# Side-chain swaps in a nanobody modelled against a HEPN domain protein

The target is a HEPN domain-containing protein from the TACK group of archaea. Its site is mostly helical, with hydrophobic residues such as Phe16, Leu19, Ile31 and Phe34 among charged and polar ones. All structures here are computed, so every effect on binding is a prediction rather than a measurement.

Target sequence: MSGERVNVLKRRSEDFLKLAKELIDRKMLDIASFSVHQACQLRIKASLLRLTGSIPRTHGIRELMGLLANSLEEEGFKQLAEDVRDFVKRYRDTLIDVEYSYTESRYGLASLPQSTVNRMVGVAEELFKFLEGAEKYVLG

Starting nanobody: QVQLQESGGGLVQAGGSLRLSCAASGNIDSALLMGWYRQAPGKEREFVAGIYDELIFYADSVKGRFTISRDNAKNTVYLQMNSLKPEDTAVYYCAAIDPSSYSIYWGQGTQVTVSS

Computed backbone of the complex, before any changes:
Amino acid sequence: MSGERVNVLKRRSEDFLKLAKELIDRKMLDIASFSVHQACQLRIKASLLRLTGSIPRTHGIRELMGLLANSLEEEGFKQLAEDVRDFVKRYRDTLIDVEYSYTESRYGLASLPQSTVNRMVGVAEELFKFLEGAEKYVLG
Amino acid sequence: QVQLQESGGGLVQAGGSLRLSCAASGNIDSALLMGWYRQAPGKEREFVAGIYDELIFYADSVKGRFTISRDNAKNTVYLQMNSLKPEDTAVYYCAAIDPSSYSIYWGQGTQVTVSS
């Protein structure tokens, strides 16, 4: 059950990232930004499921990354946990934008310019690469 | 293949309320991202509200006045529009997006007209 559930989350996260790019091309920036949030959230949850056996209920990207860092540290991967925290610090402003594209965001989707949504996609791509490398290091 | 059928548009005086419905039918394998767009004469189509699973989001211009909801048993999405303004006059389109196939489906639109 565990490997199949992780793969489902990863595939869905990849689908949402690809969807975001398609929606940007169609000028549907509101839904594109939401799709980036879904991609990031699902991808981090896939890593957490693989490492801990459970999926947190939270939707905040930085909170999920914090939980990931804590789990890595508990398993003895201190440097990798610091790398996770450094990722969050490096991309803080864009991750905040990704979080605000979620429900109850104070910014209307019409207030996000295309350049901002493009940056969100870019950070999501970096996140996917980072998490893939982290999983290979831990499990490999 | 997803078909969307909208209903509930009409003419209403400013300050009034309308409730739009959008029923999705067809071959639906996964949860759809559903929502509402609108297009006023001479303007580009703009986002109004969306729902995916338990997640809901709104355009700033309708926050606090409009409520989106979904009946999963019927694959139907609702838009409750309160405190309507003449600026809300538009054709309202239901949209559904299948994240697994990247397919985007549109309804035919329903006219909402808010008179002063």

Numbering is sequential along each chain and follows no antibody scheme. Swaps always refer to the binder, and each mutant is built on, and compared with, the running best.

## 1. Y52I and I97F

The Y52I/I97F mutant is expected to bind far less avidly than the running best, the starting nanobody. Originally, Tyr52 in CDR2 rests against target Phe16 and Phe34, and Ile97 in CDR3 against target Leu19 and Ile31. The mutant has no reliable pose. Losing one ring or forcing in another could spoil the fit.

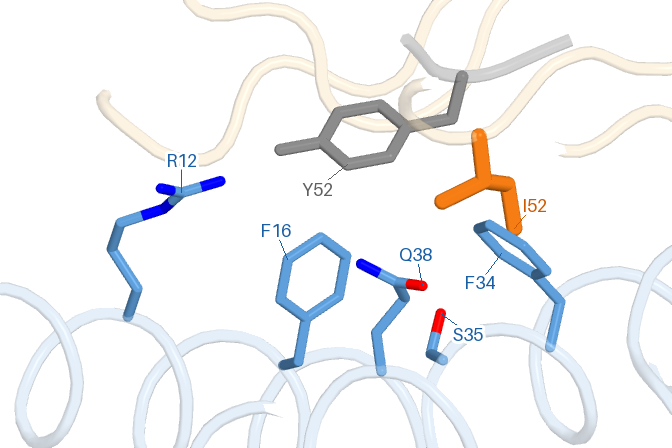
Y52I laid onto the earlier pose near target Phe16, Phe34 and Gln38, with the old side chain gray, the new one orange and target residues blue. Throughout, dashed lines are the polar contacts of just the one model drawn; a bond that most other predictions lack is treated as absent in the text.

## 2. Y102R

With Y102R, predicted binding goes up sharply. In CDR3, Tyr102 hydrogen-bonds to target Asp15 and lies along Lys18 and Leu19. Arginine gives up Asp15, keeps the other two and forms a salt bridge with target Glu22. That pairing apparently outweighs the nearby positive charge of Lys18. This mutant becomes the running best.

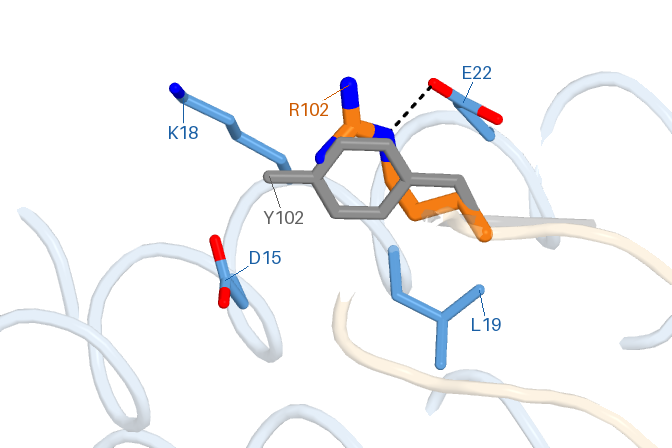
Y102R beside target Asp15, Lys18, Leu19 and Glu22.

## 3. L33P, Y52F, L55D and Y58L

After L33P, Y52F, L55D and Y58L, the modelled interface is far less stable. The pose shifts: Pro33 in CDR1 trades target Ile31 for Phe16, and Phe52 loses both target phenylalanines. In CDR2, Asp55 leaves target Phe34 and Tyr102 for His59 and a salt bridge with Lys45, while position 58 remains marginal. The disturbed hydrophobic packing may cost more than the bridge returns, though no single swap can be blamed.

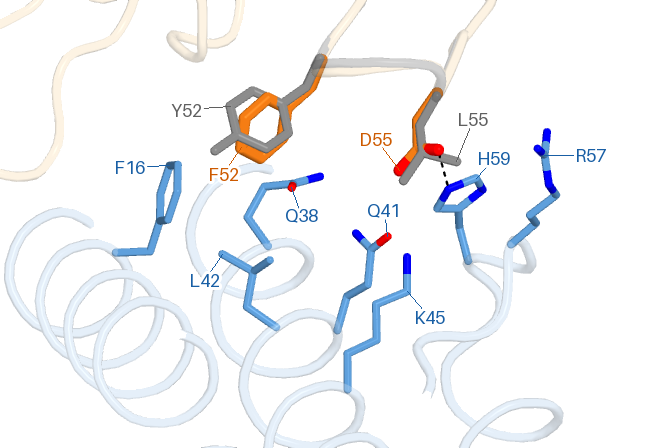
L55D and Y52F near target Phe16, Gln38, Lys45 and His59, with the old binder laid onto the new pose.

## 4. F57N, S100D, R102D and I104L

Together, F57N, S100D, R102D and I104L make the nanobody bind far worse in prediction, leaving no dependable pose. Phe57 in CDR2 ordinarily covers target Ile31 and Phe34, while in CDR3 Ser100 grazes target Asp15 and Ile104 meets target Arg26. Plausibly, asparagine replaces the ring poorly and the new aspartates are repelled by target Asp15 and Glu22.

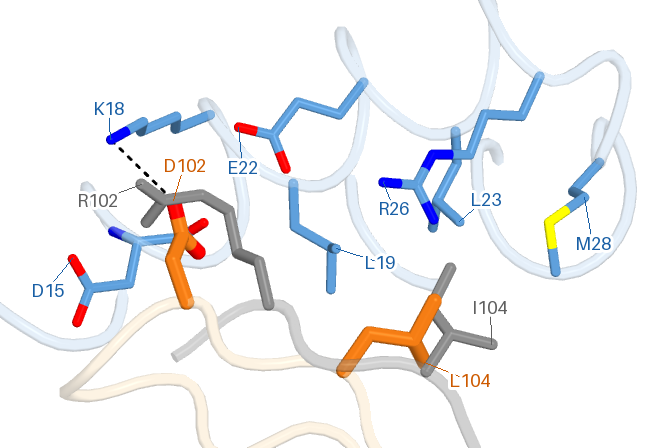
R102D and I104L near target Asp15, Glu22 and Arg26.

## 5. Y52F and R102K

Consider Y52F with R102K. Relative to the running best, predicted affinity is greatly lowered. Phe52 retains target Phe16 and Phe34 but loses Gln38, and Lys102 bridges to target Asp15 instead of Glu22. Positive charge alone may be insufficient, with arginine's reach mattering too, although the second swap clouds this inference.

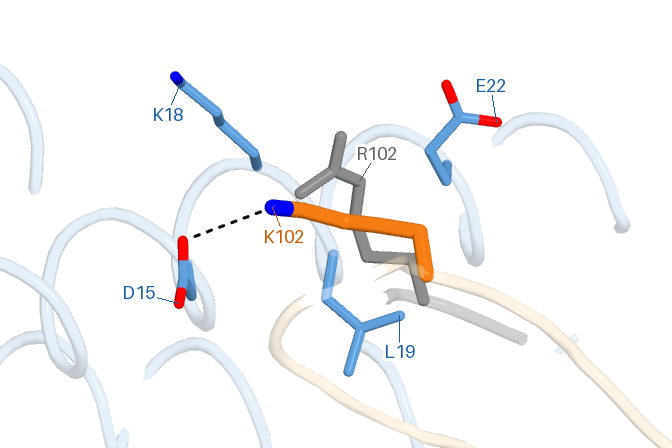
R102K beside target Asp15, Lys18, Leu19 and Glu22.

## 6. F57L and I97V

The F57L/I97V mutant is expected to bind less avidly than the running best. Leu57 keeps target Phe34 but exchanges Ile31 for Asp30. Val97 holds only target Leu19, whereas isoleucine also reaches Leu23 and Ile31. Both smaller side chains withdraw from Ile31, and their combined retreat may explain the loss.

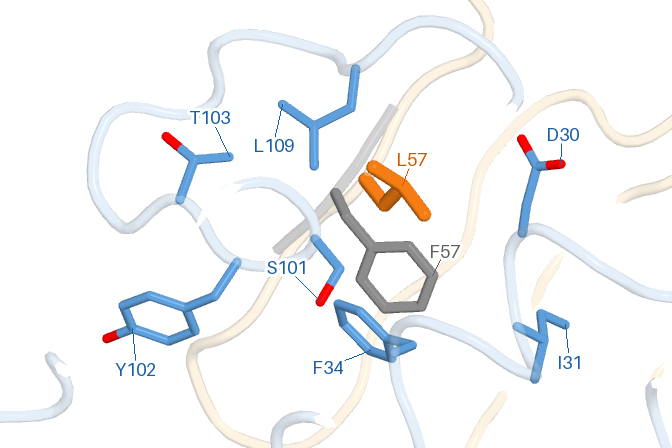
F57L near target Asp30, Ile31 and Phe34.

## 7. Y52Q, I97V, P99R and I104E

With Y52Q, I97V, P99R and I104E, computed binding goes down steeply, and no trustworthy pose emerges. Tyr52 and the CDR3 residue Pro99 normally both touch target Phe16. Polar or charged replacements probably suit that ring badly, and any attraction between Glu104 and target Arg26 fails to rescue the mutant.

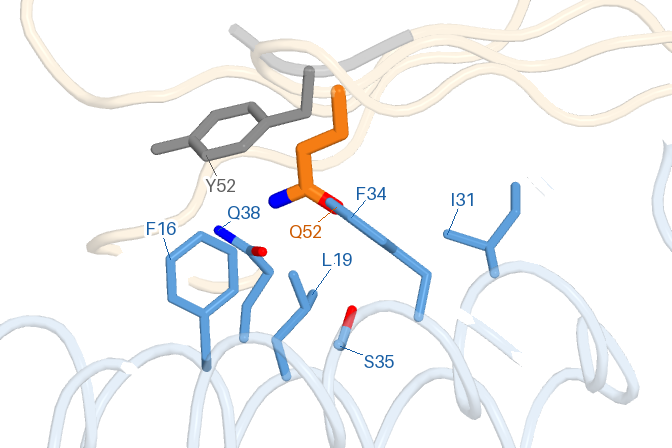
Y52Q near target Phe16, Phe34 and Gln38.

## 8. L33I and I56N

After L33I and I56N, the interface is predicted to be more stable. Ile33 meets target Ile31 and Phe34 just as leucine does. In CDR2, Asn56 has no lasting contact where isoleucine brushes target Tyr102, Thr103 and Ser105. Elsewhere, Pro99 gains target Leu19, and Arg102 packs less against target Glu22. These small changes do not clearly explain the gain. Both swaps enter the running best.

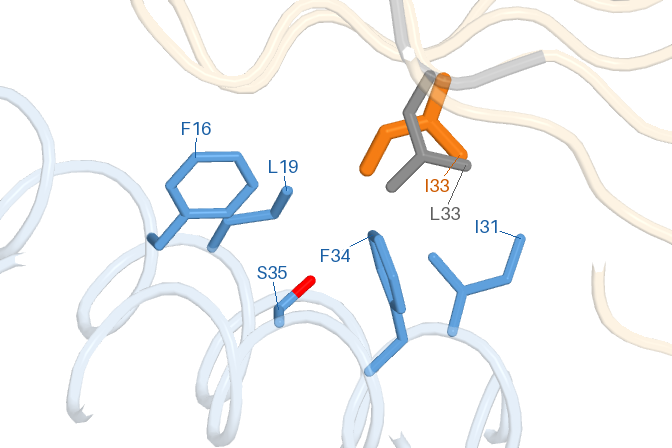
L33I near target Phe16, Ile31 and Phe34.

## 9. Y52F and F57I

Y52F and F57I make the nanobody a worse binder in the model. Phe52 keeps both target phenylalanines and adds Gln38, while Ile57 keeps target Phe34 but exchanges Ile31 for Tyr102. The binder's Asp60 also reaches target Gly108. The contacts offer no clear cause for the decline.

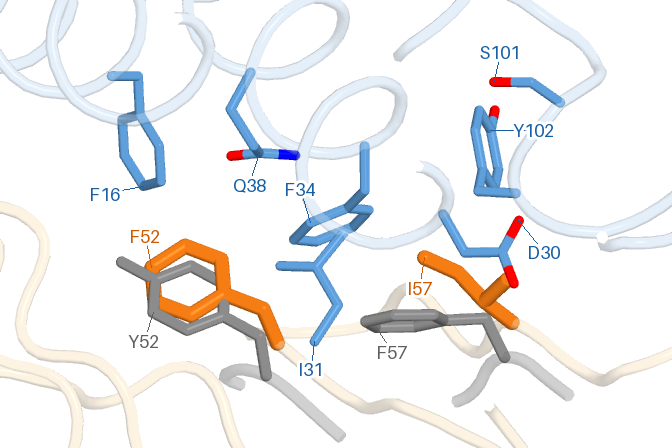
F57I and Y52F near target Phe16, Ile31, Phe34 and Tyr102.

## 10. Y52F and P99V

Consider Y52F with P99V. Predicted affinity is neither appreciably raised nor lowered. Phe52 preserves the packing on target Phe16 and Phe34, and Val99 adds target Asp15 to proline's contacts with Phe16 and Leu19. The hydroxyl of Tyr52 seems dispensable in this setting. The running best is unchanged.

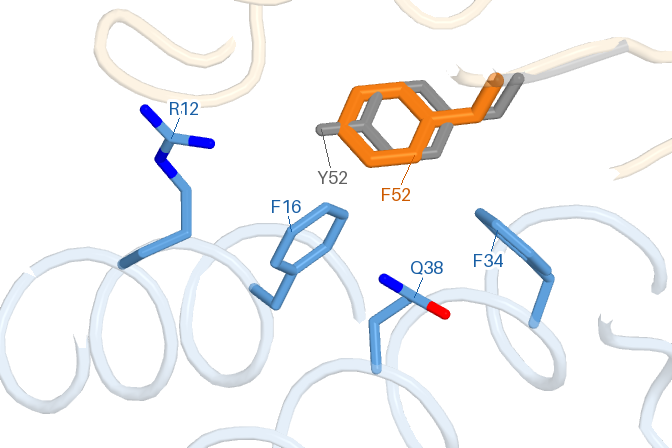
Y52F near target Phe16, Phe34 and Gln38.

## 11. I33F, Y52E, E54M and Y58I

The I33F/Y52E/E54M/Y58I mutant is expected to bind far less avidly than the running best, and cannot be placed with confidence. The binder's Glu54 and Tyr58 have little or no target contact to lose. Suspicion therefore falls on added bulk at position 33, beside target Ile31 and Phe34, and on a charge at position 52, against the target phenylalanines.

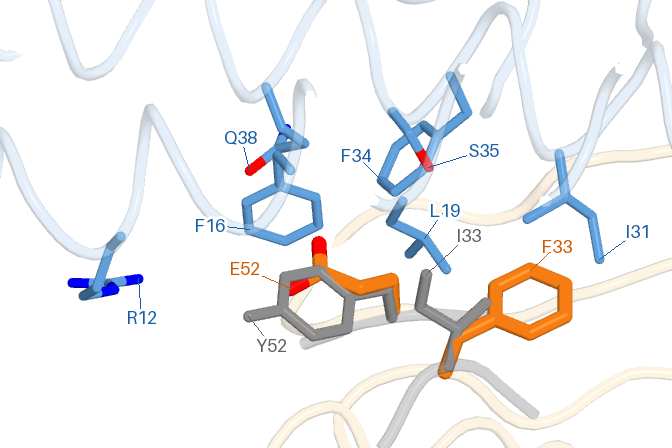
Y52E and I33F laid onto the earlier pose near target Phe16, Ile31 and Phe34.

## 12. I33M and A59L

With I33M and A59L, predicted binding falls sharply. Met33 still touches target Ile31 and Phe34, and binder position 59, in CDR2, has no stable contact before or after. Pro99 loses target Leu19, while Arg102 regains packing on target Glu22. The contacts hardly account for so large a drop; methionine's flexibility or crowding by Leu59 within the nanobody may contribute.

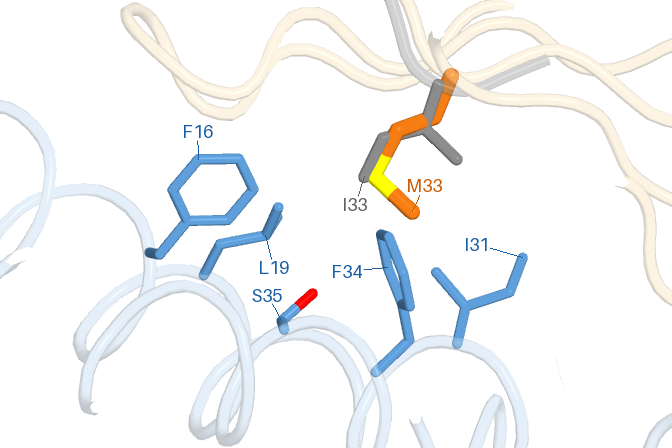
I33M near target Phe16, Ile31 and Phe34.

## 13. F57I

After F57I alone, the modelled interface is about as stable as before. Ile57 holds target Phe34, although both it and the framework residue Tyr37 lose target Ile31. An aromatic ring is apparently optional here, so this swap alone does not explain mutant 9. It is not carried forward from this mutant.

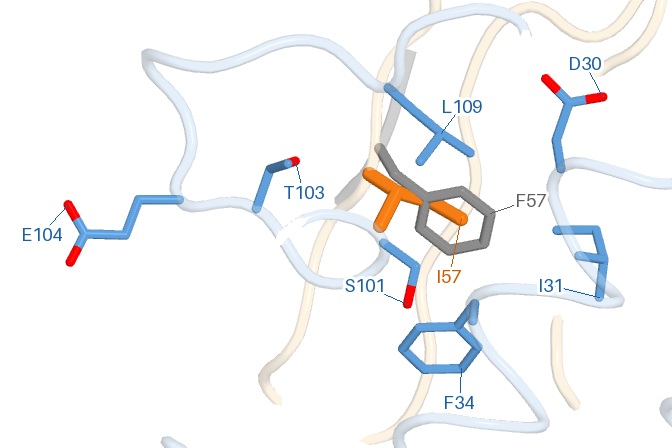
F57I near target Asp30, Ile31 and Phe34.

## 14. F57P

F57P makes the nanobody bind far worse in prediction. Unlike isoleucine, proline keeps no steady hold on the target. The binder's Ile33 and Phe47 also lose target Ile31, and Tyr52 moves from target Phe16 to Ile31. Proline probably both uncovers target Phe34 and distorts the CDR2 backbone.

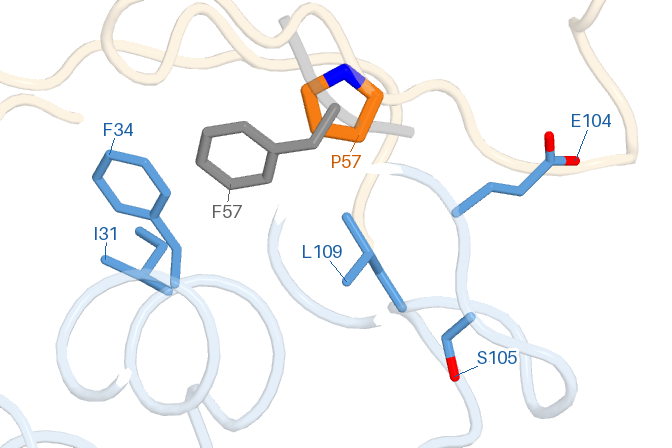
F57P near target Ile31 and Phe34.

## 15. P99S

Consider P99S. Relative to the running best, computed affinity is greatly lowered. Serine keeps target Phe16 but loses Leu19. A small polar side chain likely covers this hydrophobic pair poorly, and it also lacks proline's restraint on the loop.

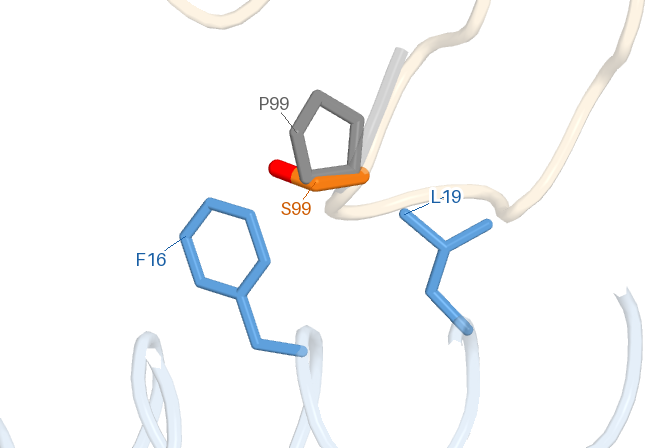
P99S beside target Phe16 and Leu19.

## 16. P99V

The P99V mutant is expected to bind about as well as the running best, which stays in place. Valine retains target Phe16 and Leu19 and adds Asp15. Set against serine, this suggests that position 99 needs nonpolar bulk more than the proline ring itself.

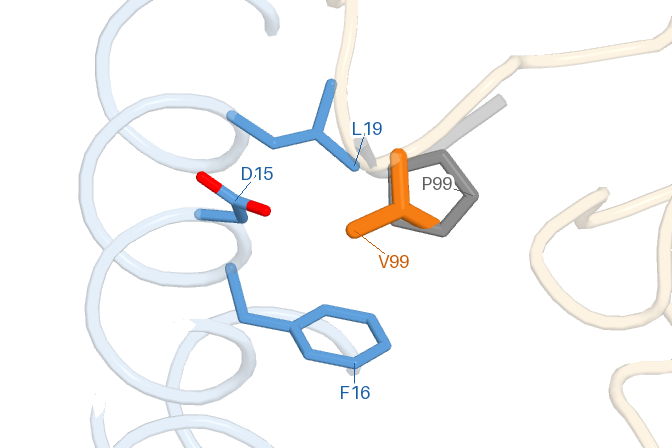
P99V beside target Asp15, Phe16 and Leu19.

## 17. N56T

With N56T, predicted binding stays put. Threonine skims target Tyr102, Thr103 and Glu104, where asparagine has no persistent partner. Such glancing contacts seem to add little, and Asn56 is retained.

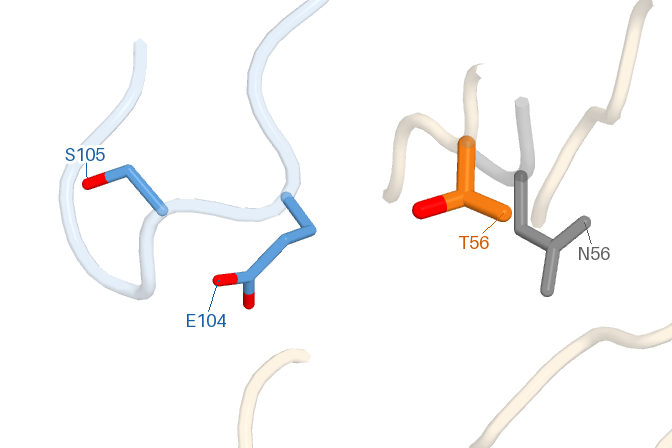
N56T near target Glu104 and Ser105.

## 18. L55D, F57I, P99V and S100V

After L55D, F57I, P99V and S100V, the interface is predicted to be more stable. The pose shifts, and Asp55 gives up target Tyr102, stays on Phe34 and hydrogen-bonds to Gln38, Gln41 and His59. Ile57 lies on target Asp30 and Phe34, Val99 covers target Asp15, Phe16 and Leu19, and Val100 only grazes target Arg12 and Asp15. Ile33 also gains target Phe16.

Since F57I and P99V are each neutral alone, the new hydrogen bonds are an attractive explanation, but L55D is never isolated. It also occurs in mutant 3, where it finds different partners, so its value probably depends on the surrounding packing. All four swaps are carried forward.

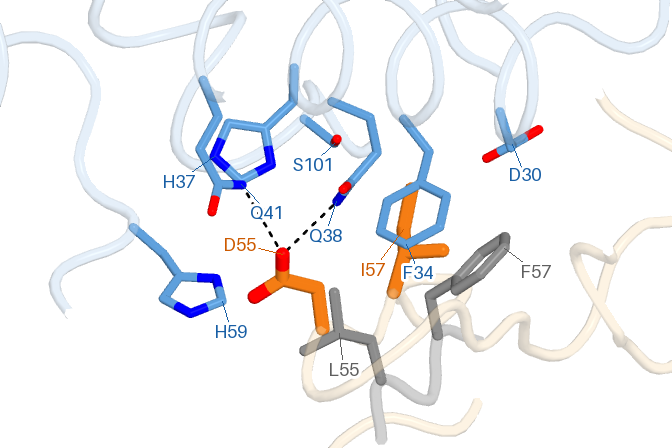
L55D and F57I near target Phe34, Gln38, Gln41 and His59.

## The resulting design

Mutant 18 is the best design overall, with a confidently modelled interface and far better predicted binding than the start. It carries L33I, L55D, I56N, F57I, P99V, S100V and Y102R.

Final sequence: QVQLQESGGGLVQAGGSLRLSCAASGNIDSALIMGWYRQAPGKEREFVAGIYDEDNIYADSVKGRFTISRDNAKNTVYLQMNSLKPEDTAVYYCAAIDVVSRSIYWGQGTQVTVSS

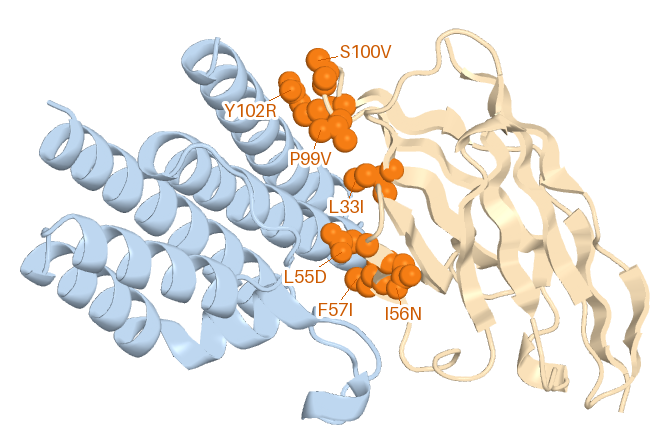
The final complex, with the target pale blue, the binder pale orange and side chains that differ from the start as orange spheres.

## What the target wants from a binder

The predictions favor close nonpolar cover of target Phe16, Leu19, Ile31 and Phe34. On the binder, this means isoleucine at 33 and 97, an aromatic ring at 52, phenylalanine or isoleucine at 57, and proline or valine at 99. Framework Tyr37 and Phe47, with Ile104, extend the interface over target Arg26, Met28 and Asp30.

Around this patch, the models favor arginine at binder position 102, paired with target Glu22, the only gain traced to a single swap. Aspartate at 55 appears useful when it can reach target Gln38, Gln41 and His59.

The clearest swaps to avoid are proline at 57 and serine at 99. Mutants with several swaps also argue, less directly, against nonaromatic residues at 52, resizing 33 or 97, and lysine or aspartate at 102. Conservative swaps still need checking together, since Y52F and F57I each appear tolerated separately yet lower predicted binding as a pair.